The starting design is an antibody Fv set against helices of an ABC transporter C-terminal domain-containing protein from Acidithiobacillus. All structures and binding changes here are a model's predictions rather than observations.

Target: MSYKETQELATLPVQIEALEKEQGEIAATLALPETYQNPERLREMQARADTVSTSLTKAYGRWESLEEKAAALAADS

Starting design: VH: QVQLVQSGAEVKKPGASVKVSCKASGYTFKSSHMHWVRQAPGQGLEWIGEFKPLLGTTNYNEKFKSKATMTVDTSTNTAYMELSSLRSEDTAVYYCASDIRLLIIRALHYWGQGTLVTVSS VL: DIQMTQSPSSLSASVGDRVTITCSASSSVIYLYWYQQKPGKAPKLLIYDTSKLQSGVPSRFSGSGSGTDYTFTISSLQPEDIATYYCQQNFALPWTFGQGTKVEIK

This is the structural model for those sequences.
């Protein structure tokens, strides 16, 4: 694996944790009356929730790809 | 060919503990979350919590936080849930279920067969 | 906690009937999930992201809705559809299920 890929693999778990934490914070906010009763704020928070969900899916996919590559290289050595 | 195979049924007395296992195969264990769900006889489904193997972090339903302890062994791709201080109302089928993060979907895609835990004097 | 309320709690219908189950959330969720549980079996995912069919699920099953109000439909009930159906939200912790809707054949 390249140096950049090795660094990426090391940082992805922390990035995933941060995104999952943000997802929980958004959900907590959307459950509040001042949010779900305000159309503008509701729309904004739902859009952010969608972005975080997409980012999580991409991050997990990228992590598994790099882990697979690392595991294959270790087996060859 | 994803499989979640759980340990067998248990009969326990009040005050005892039980540890249920869930062995996963056919997918990348660390890129998934392992959930536990219970179903008391004739009742609906209750989410107990999730274990995220990537960083070893957990989220518990507050209702079960003092009752259940979730762990994993990544070398055997096996999840465990220990139930402590068992009472008769803990009698239920306990399921493990896998949330495969590779899929865009955050859902319980695969379920174990369930483990009946019976607590009786 | 987000409360999920299904209606009806049970229903009895004839083969070929259209069956509709509703699920109401106590606060807005973005996506809703539907599971089928046959007697003595683990639940099985049918519908994800509100309206998308899981692989291998017959097209007679469908889902719709947004915000707090969601609907699950079996367009033509078959004998093998005897089961309890659960809605589920995964937007907020704890994840919560509806209480279930038992579907039987008359």
């Amino acid at each position: 694996m390249s140096y950049k890929e090795t660094q990426e693999l090391a940082t992805l778990p922390v990035q995933i944790e941060a995104l999952e934490k943000e997802q929980g914070e958004i959900a907590a906010t959307l459950a509040l009356p001042e949010t779900y009763q305000n159309p503008e704020r509701l729309r904004e928070m739902q859009a952010r929730a969608d972005t975080v969900s997409t980012s999580l899916t991409k991050a997990y996919g990228r992590w598994e790809s790099l882990e697979e590559k690392a595991a294959a290289l270790a087996a060859d050595s | 060919q994803v499989q979640l195979v759980q340990s067998g049924a248990e009969v326990k007395k009040p005050g005892a503990s039980v540890k249920v296992s869930c062995k996963a195969s056919g997918y990348t264990f660390k890129s998934s979350h392992m959930h536990w769900v219970r179903q008391a006889p004739g009742q609906g489904l209750e989410w107990i919590g999730e274990f995220k193997p990537l960083l070893g972090t957990t989220n518990y339903n507050e209702k079960f936080k003092s009752k259940a302890t979730m762990t994993v062994d990544t070398s055997t791709n096996t999840a465990y849930m220990e139930l402590s201080s068992l009472r008769s109302e803990d009698t239920a089928v306990y399921y493990c279920a896998s949330d495969i993060r590779l899929l865009i979907i955050r859902a319980l895609h695969y379920w174990g067969q369930g483990t009946l835990v019976t607590v009786s004097s | 906690d987000i409360q999920m309320t299904q209606s009806p709690s049970s229903l009895s219908a004839s083969v070929g009937d259209r069956v509709t189950i509703t699920c109401s959330a106590s606060s807005s969720v973005i996506y809703l999930y539907w599971y089928q549980q046959k007697p003595g079996k683990a639940p099985k995912l049918l519908i994800y992201d509100t309206s998308k069919l899981q692989s291998g699920v017959p097209s007679r099953f469908s889902g719709s809705g947004s915000g707090t109000d969601y609907t699950f439909t079996i367009s033509s009930l078959q004998p093998e559809d005897i089961a309890t159906y659960y809605c589920q939200q995964n937007f907020a912790l704890p994840w919560t299920f509806g209480q279930g809707t038992k579907v039987e054949i008359k």

Numbering runs sequentially along each chain. Binder residues are labelled heavy or light, and unlabelled ones belong to the target. Heavy His33 hydrogen-bonds to Glu20 and Tyr60, heavy Lys52 forms a salt bridge with Glu20, and heavy Thr28 and Ser31 hydrogen-bond to Glu64. Light Ile30 and Phe91 cover a patch that includes Ala27, Leu30 and Ala49. Each mutant is built on and compared with the parent, the best design so far.

The mutant with heavy lysine 30 to threonine, heavy threonine 58 to alanine and light leucine 93 to threonine loses predicted strength against the parent. Only heavy Lys30 had a steady contact, lying against Trp63. Threonine may be too short to replace it, but the mutant has no reliable pose to check.

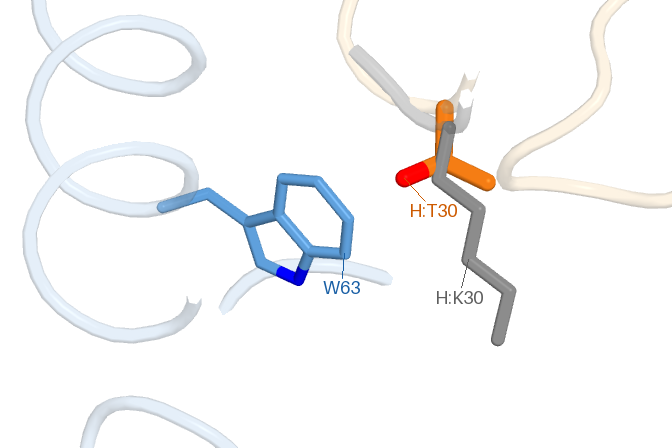
Heavy lysine 30 to threonine beside Trp63, with the old side chain gray, the new one orange and target residues blue. Each close-up shows one of several predicted models, with close polar atoms joined by dashes; only those that persist from model to model count as bonds in the text.

Next come heavy lysine 52 to tyrosine, heavy leucine 55 to glutamine and light isoleucine 30 to tyrosine. They hurt predicted binding. The edits remove the charge paired with Glu20 and alter the packing on Pro13, Glu17, Gln46 and Ala49. With the pose uncertain, any could be responsible.

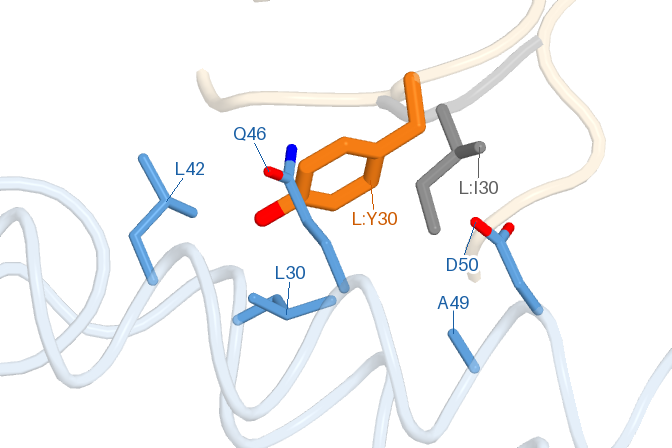
Light isoleucine 30 to tyrosine near Gln46 and Ala49, overlaid on the parent's pose.

As a result of heavy threonine 28 to isoleucine, serine 31 to proline, leucine 55 to glycine and arginine 101 to lysine, predicted affinity is lost. The model cannot place this mutant with confidence. Both hydroxyls that bonded to Glu64 are gone, a plausible cost, though the packing on Pro13 and Tyr60 may suffer too.

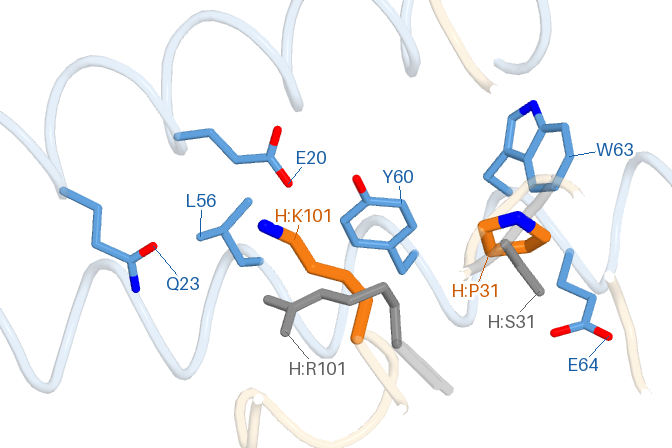
Heavy arginine 101 to lysine and serine 31 to proline near Tyr60, Trp63 and Glu64, overlaid on the parent's pose.

What heavy arginine 106 to isoleucine and light serine 28 to lysine do is reduce modelled binding. The old residues only grazed the target, the arginine at Gln23 and the serine at Leu42 and Gln46. No dependable pose emerges, and those faint contacts do not explain the loss.

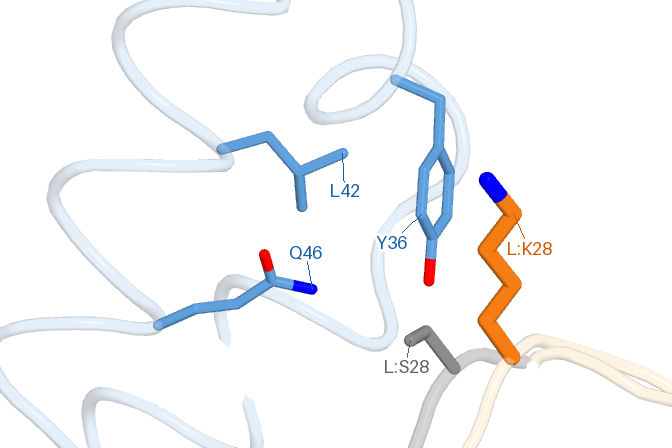
Light serine 28 to lysine near Tyr36, Leu42 and Gln46.

Computationally, the mutant carrying heavy threonine 57 to serine binds comparably to the parent, which is kept. Threonine only brushed Glu17 and serine makes no steady contact, so the missing methyl group seems to matter little.

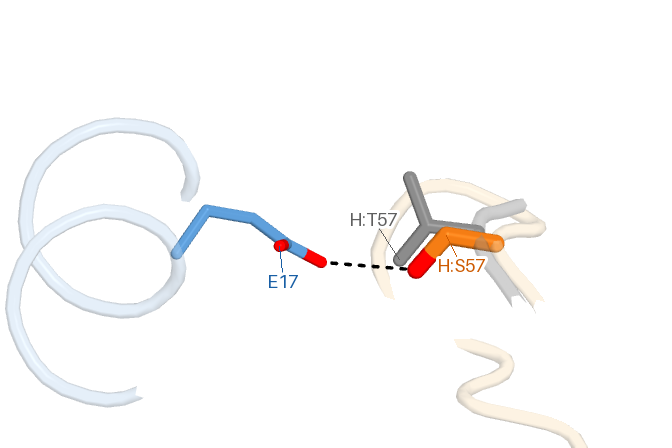
Heavy threonine 57 to serine near Glu17.

Heavy leucine 102 to isoleucine produces much tighter predicted binding and gives a new parent. Leucine lay against Gly61 and Glu64, whereas isoleucine lies against Tyr60 and Gly61. Glycine leaves an open spot on the helix, and a side chain that branches close to its backbone probably fits better there, beside the aromatic ring.

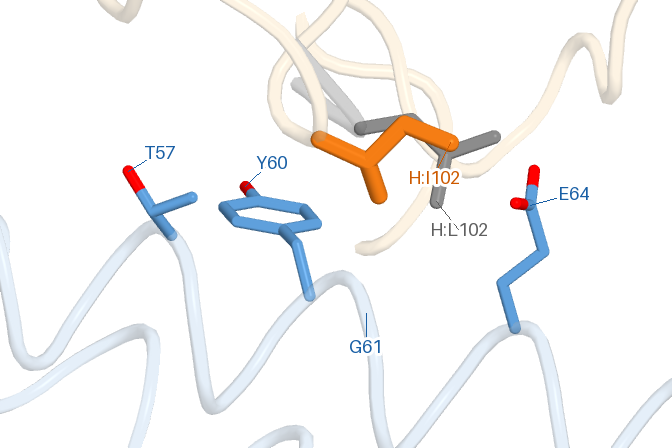
Heavy leucine 102 to isoleucine near Tyr60, Gly61 and Glu64.

The mutant with heavy lysine 30 to tyrosine, leucine 103 to glutamine and isoleucine 105 to leucine loses a great deal of predicted strength. In the parent these positions respectively rest on Trp63, skim Thr57, and pack against Leu56 and Thr57. Without a trustworthy pose, the loss cannot be pinned on one edit.

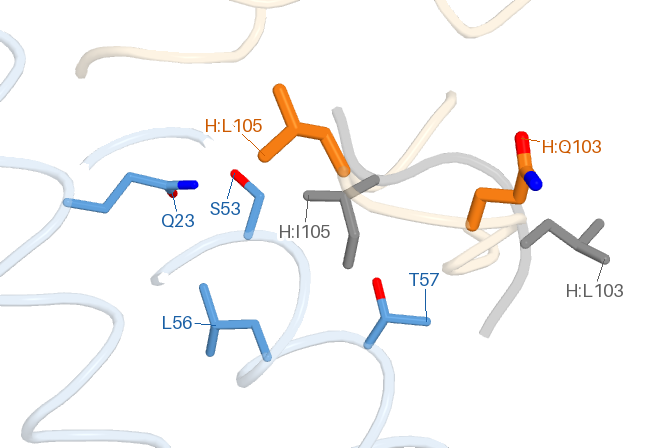
Heavy isoleucine 105 to leucine and leucine 103 to glutamine near Leu56 and Thr57.

Consider heavy leucine 54 to valine, leucine 55 to tryptophan, isoleucine 102 to valine and leucine 103 to isoleucine. They badly hurt predicted binding and leave the pose unresolved. Heavy Leu54 reached Ile16, Tyr60 and Trp63, and heavy Leu55 lay on Glu17. Shortening one while enlarging its neighbor may spoil the fit, even though every side chain stays hydrophobic.

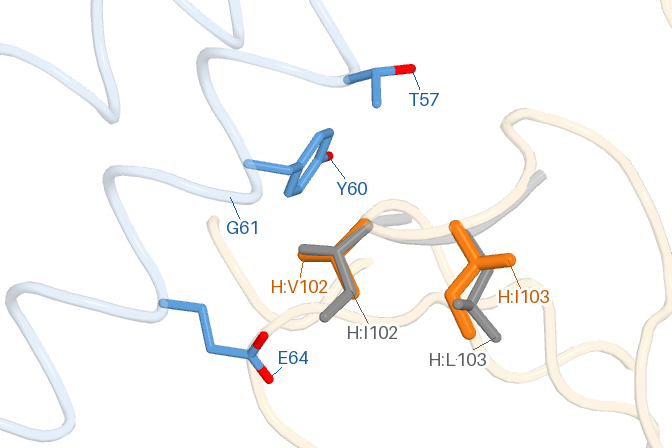
Heavy isoleucine 102 to valine and leucine 103 to isoleucine near Thr57, Tyr60 and Gly61.

With heavy isoleucine 105 to tyrosine and light phenylalanine 91 to tyrosine, predicted affinity falls steeply. No convincing pose is found. One edit may crowd Leu56 and Thr57 with a large ring, and the other may push a hydroxyl against nonpolar Ala27 and Leu30.

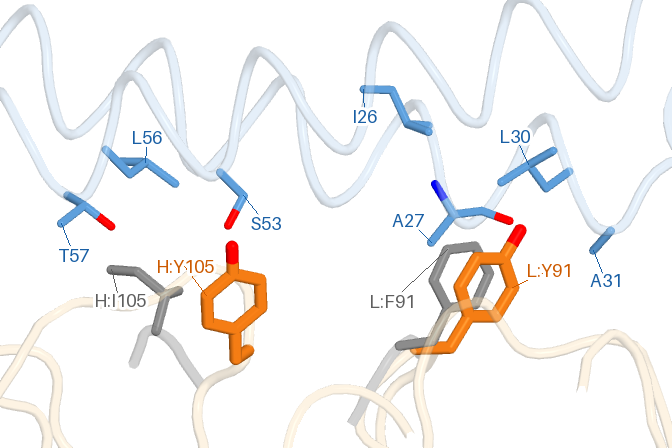
Light phenylalanine 91 and heavy isoleucine 105, each to tyrosine, near Ala27, Leu30, Leu56 and Thr57, overlaid on the parent's pose.

What heavy arginine 101 to tyrosine does is sharply reduce modelled binding. In this parent the arginine both packs on Tyr60 and forms a salt bridge with Glu20. The mutant's placement is uncertain, but tyrosine cannot supply that charge. The earlier lysine, tried among other edits, also came with a loss, so arginine's shape may matter as well.

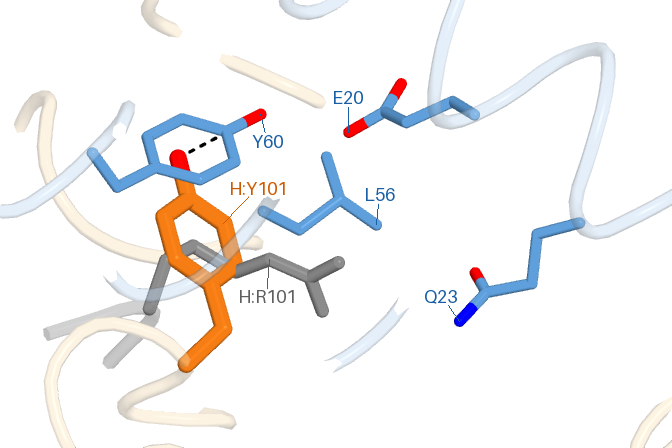
Heavy arginine 101 to tyrosine near Glu20 and Tyr60.

In the model, the mutant carrying heavy isoleucine 105 to valine binds about as well as the parent, which stays. Packing on Leu56 and Thr57 fades to glancing contact with them and Ser53, suggesting that it contributed little.

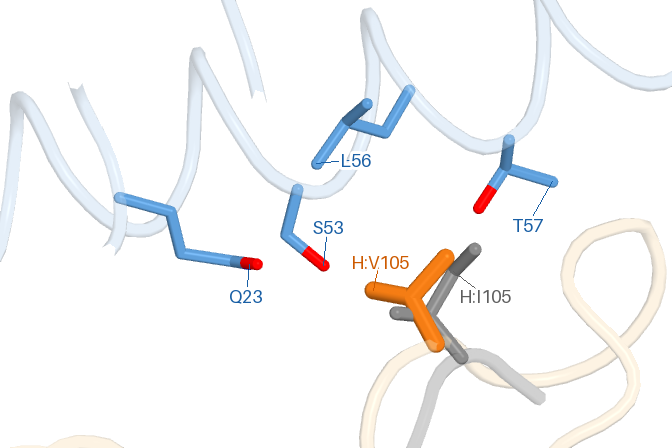
Heavy isoleucine 105 to valine near Ser53, Leu56 and Thr57.

Heavy arginine 106 to phenylalanine and light phenylalanine 91 to leucine produce tighter predicted binding, and both are carried forward. Heavy Phe106 keeps the arginine's contact with Gln23 and adds Ser53 and Leu56, perhaps because a flat ring covers more of that surface. Light Leu91 still rests on Ala27 and Leu30. Elsewhere, light Ile30 gains Ala49, while heavy Ser31, Leu54 and Ile105 let go of Trp63, Ile16 and Thr57 respectively. Neither edit is tested alone.

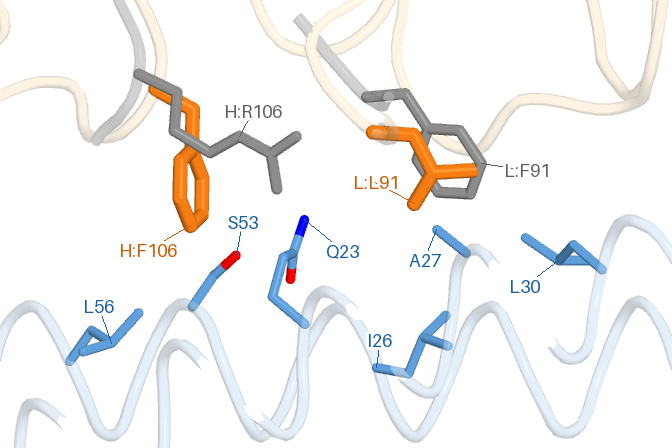
Light phenylalanine 91 to leucine and heavy arginine 106 to phenylalanine near Gln23, Ala27, Leu30 and Leu56.

The mutant with heavy lysine 30 to isoleucine and lysine 52 to asparagine is predicted to be far weaker than the parent. Its pose is unreliable. Neutral asparagine cannot keep the salt bridge to Glu20, a likely cause, although the side chain against Trp63 changes too.

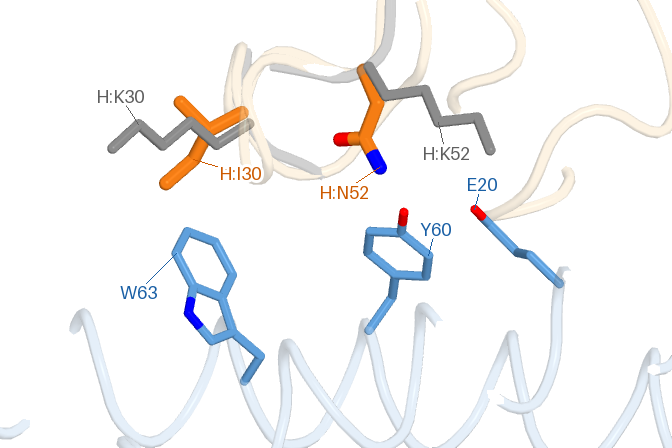
Heavy lysine 30 to isoleucine and lysine 52 to asparagine near Glu20 and Trp63, overlaid on the parent's pose.

Now take heavy threonine 57 to lysine, isoleucine 104 to glycine and histidine 109 to asparagine. They help predicted binding and join the parent. None of the old residues held a steady contact. Heavy Lys57 now forms a salt bridge with Glu17, heavy Gly104 grazes Thr57, and heavy Asn109 has no lasting contact. Heavy Ser31 also regains Trp63. The new charge pair is the most plausible contributor, though it is not isolated.

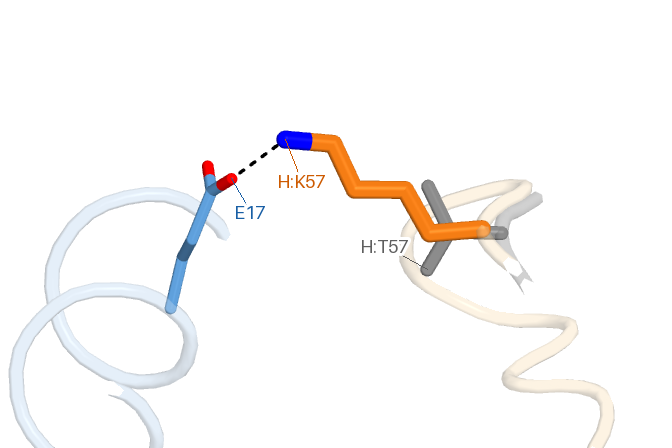
Heavy threonine 57 to lysine beside Glu17.

As a result of heavy isoleucine 105 to glycine, predicted affinity is neither gained nor lost, and the parent stands. By now the isoleucine has no steady contact, and glycine has none either, so the side chain appears dispensable. Heavy Leu54 picks up Pro13 without evident benefit.

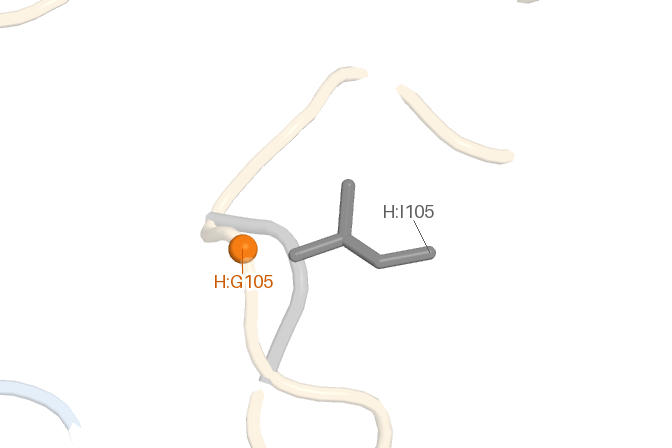
Heavy isoleucine 105 to glycine, with no target residue near enough to draw.

What heavy lysine 30 to glutamate, isoleucine 100 to glutamate and isoleucine 102 to valine do, together with light serine 28 to methionine, is boost modelled binding. All four are kept. Light Met28 packs on Tyr36 and Leu42, which serine barely reached, as suits a long nonpolar side chain. Heavy Val102 keeps Tyr60 and adds Gly61 and Glu64, hinting that other edits sank the earlier mutant containing it. Heavy Glu30 still lies on Trp63, so positive charge seems unnecessary there, and heavy position 100 remains without steady contact. Heavy Leu54 gains Pro13, heavy Lys57 adds packing on Glu17, and heavy Ser31 loses Trp63. The credit cannot be divided.

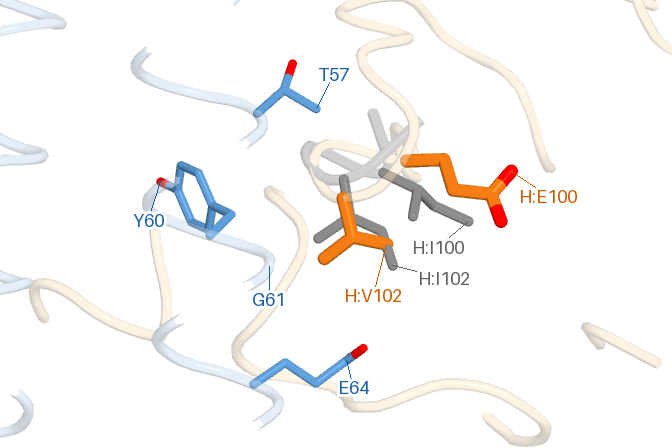
Heavy isoleucine 102 to valine and isoleucine 100 to glutamate, with Tyr60, Gly61 and Glu64.

Computationally, the mutant carrying heavy lysine 52 to serine binds far less favorably than the parent, which is retained. It has no settled pose, and short, neutral serine cannot form the salt bridge to Glu20. This single edit supports the idea that losing the lysine also hurt the tyrosine and asparagine mutants.

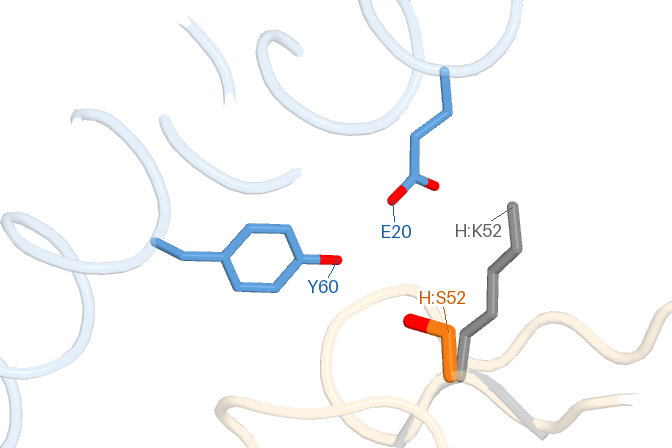
Heavy lysine 52 to serine near Glu20 and Tyr60, overlaid on the parent's pose.

The best design is that parent, with a confidently modelled interface and much stronger predicted binding than the start.

Final design: VH: QVQLVQSGAEVKKPGASVKVSCKASGYTFESSHMHWVRQAPGQGLEWIGEFKPLLGKTNYNEKFKSKATMTVDTSTNTAYMELSSLRSEDTAVYYCASDERVLGIFALNYWGQGTLVTVSS VL: DIQMTQSPSSLSASVGDRVTITCSASSMVIYLYWYQQKPGKAPKLLIYDTSKLQSGVPSRFSGSGSGTDYTFTISSLQPEDIATYYCQQNLALPWTFGQGTKVEIK

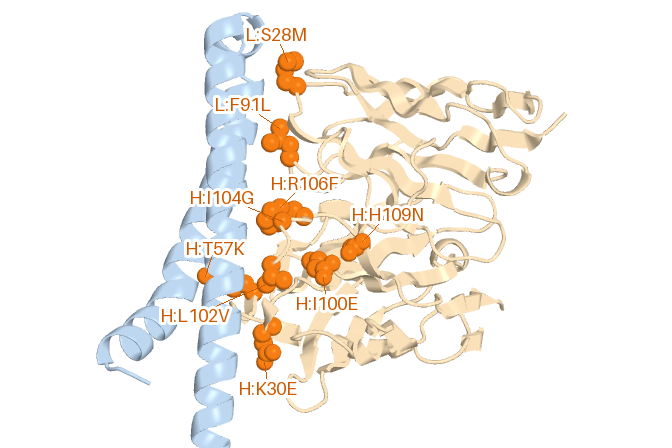
The final complex, with the target pale blue, the binder pale orange and side chains that differ from the start as orange spheres.

Against this target, the predictions favor positive charge facing the glutamates: heavy Lys52 and Arg101 at Glu20, and probably heavy Lys57 at Glu17. They also favor a compact, beta-branched hydrophobic residue at heavy 102, against Tyr60 and Gly61. The hydrogen bonds from heavy His33 to Glu20 and Tyr60, and from heavy Thr28 and Ser31 to Glu64, persist in the best design, where light Tyr31 also bonds to Asp50.

With less certainty, since these positions change only in groups, the predictions favor nonpolar cover from heavy Leu54 and Leu55 around Pro13, heavy Phe106 on Ser53 and Leu56, light Leu91 and Ile30 around Leu30, and light Met28 on Tyr36 and Leu42. Heavy 105 can be small. Tyrosine substitutions appear only in mutants predicted to be weaker, and the clearest thing to avoid is removing either positive charge beside Glu20.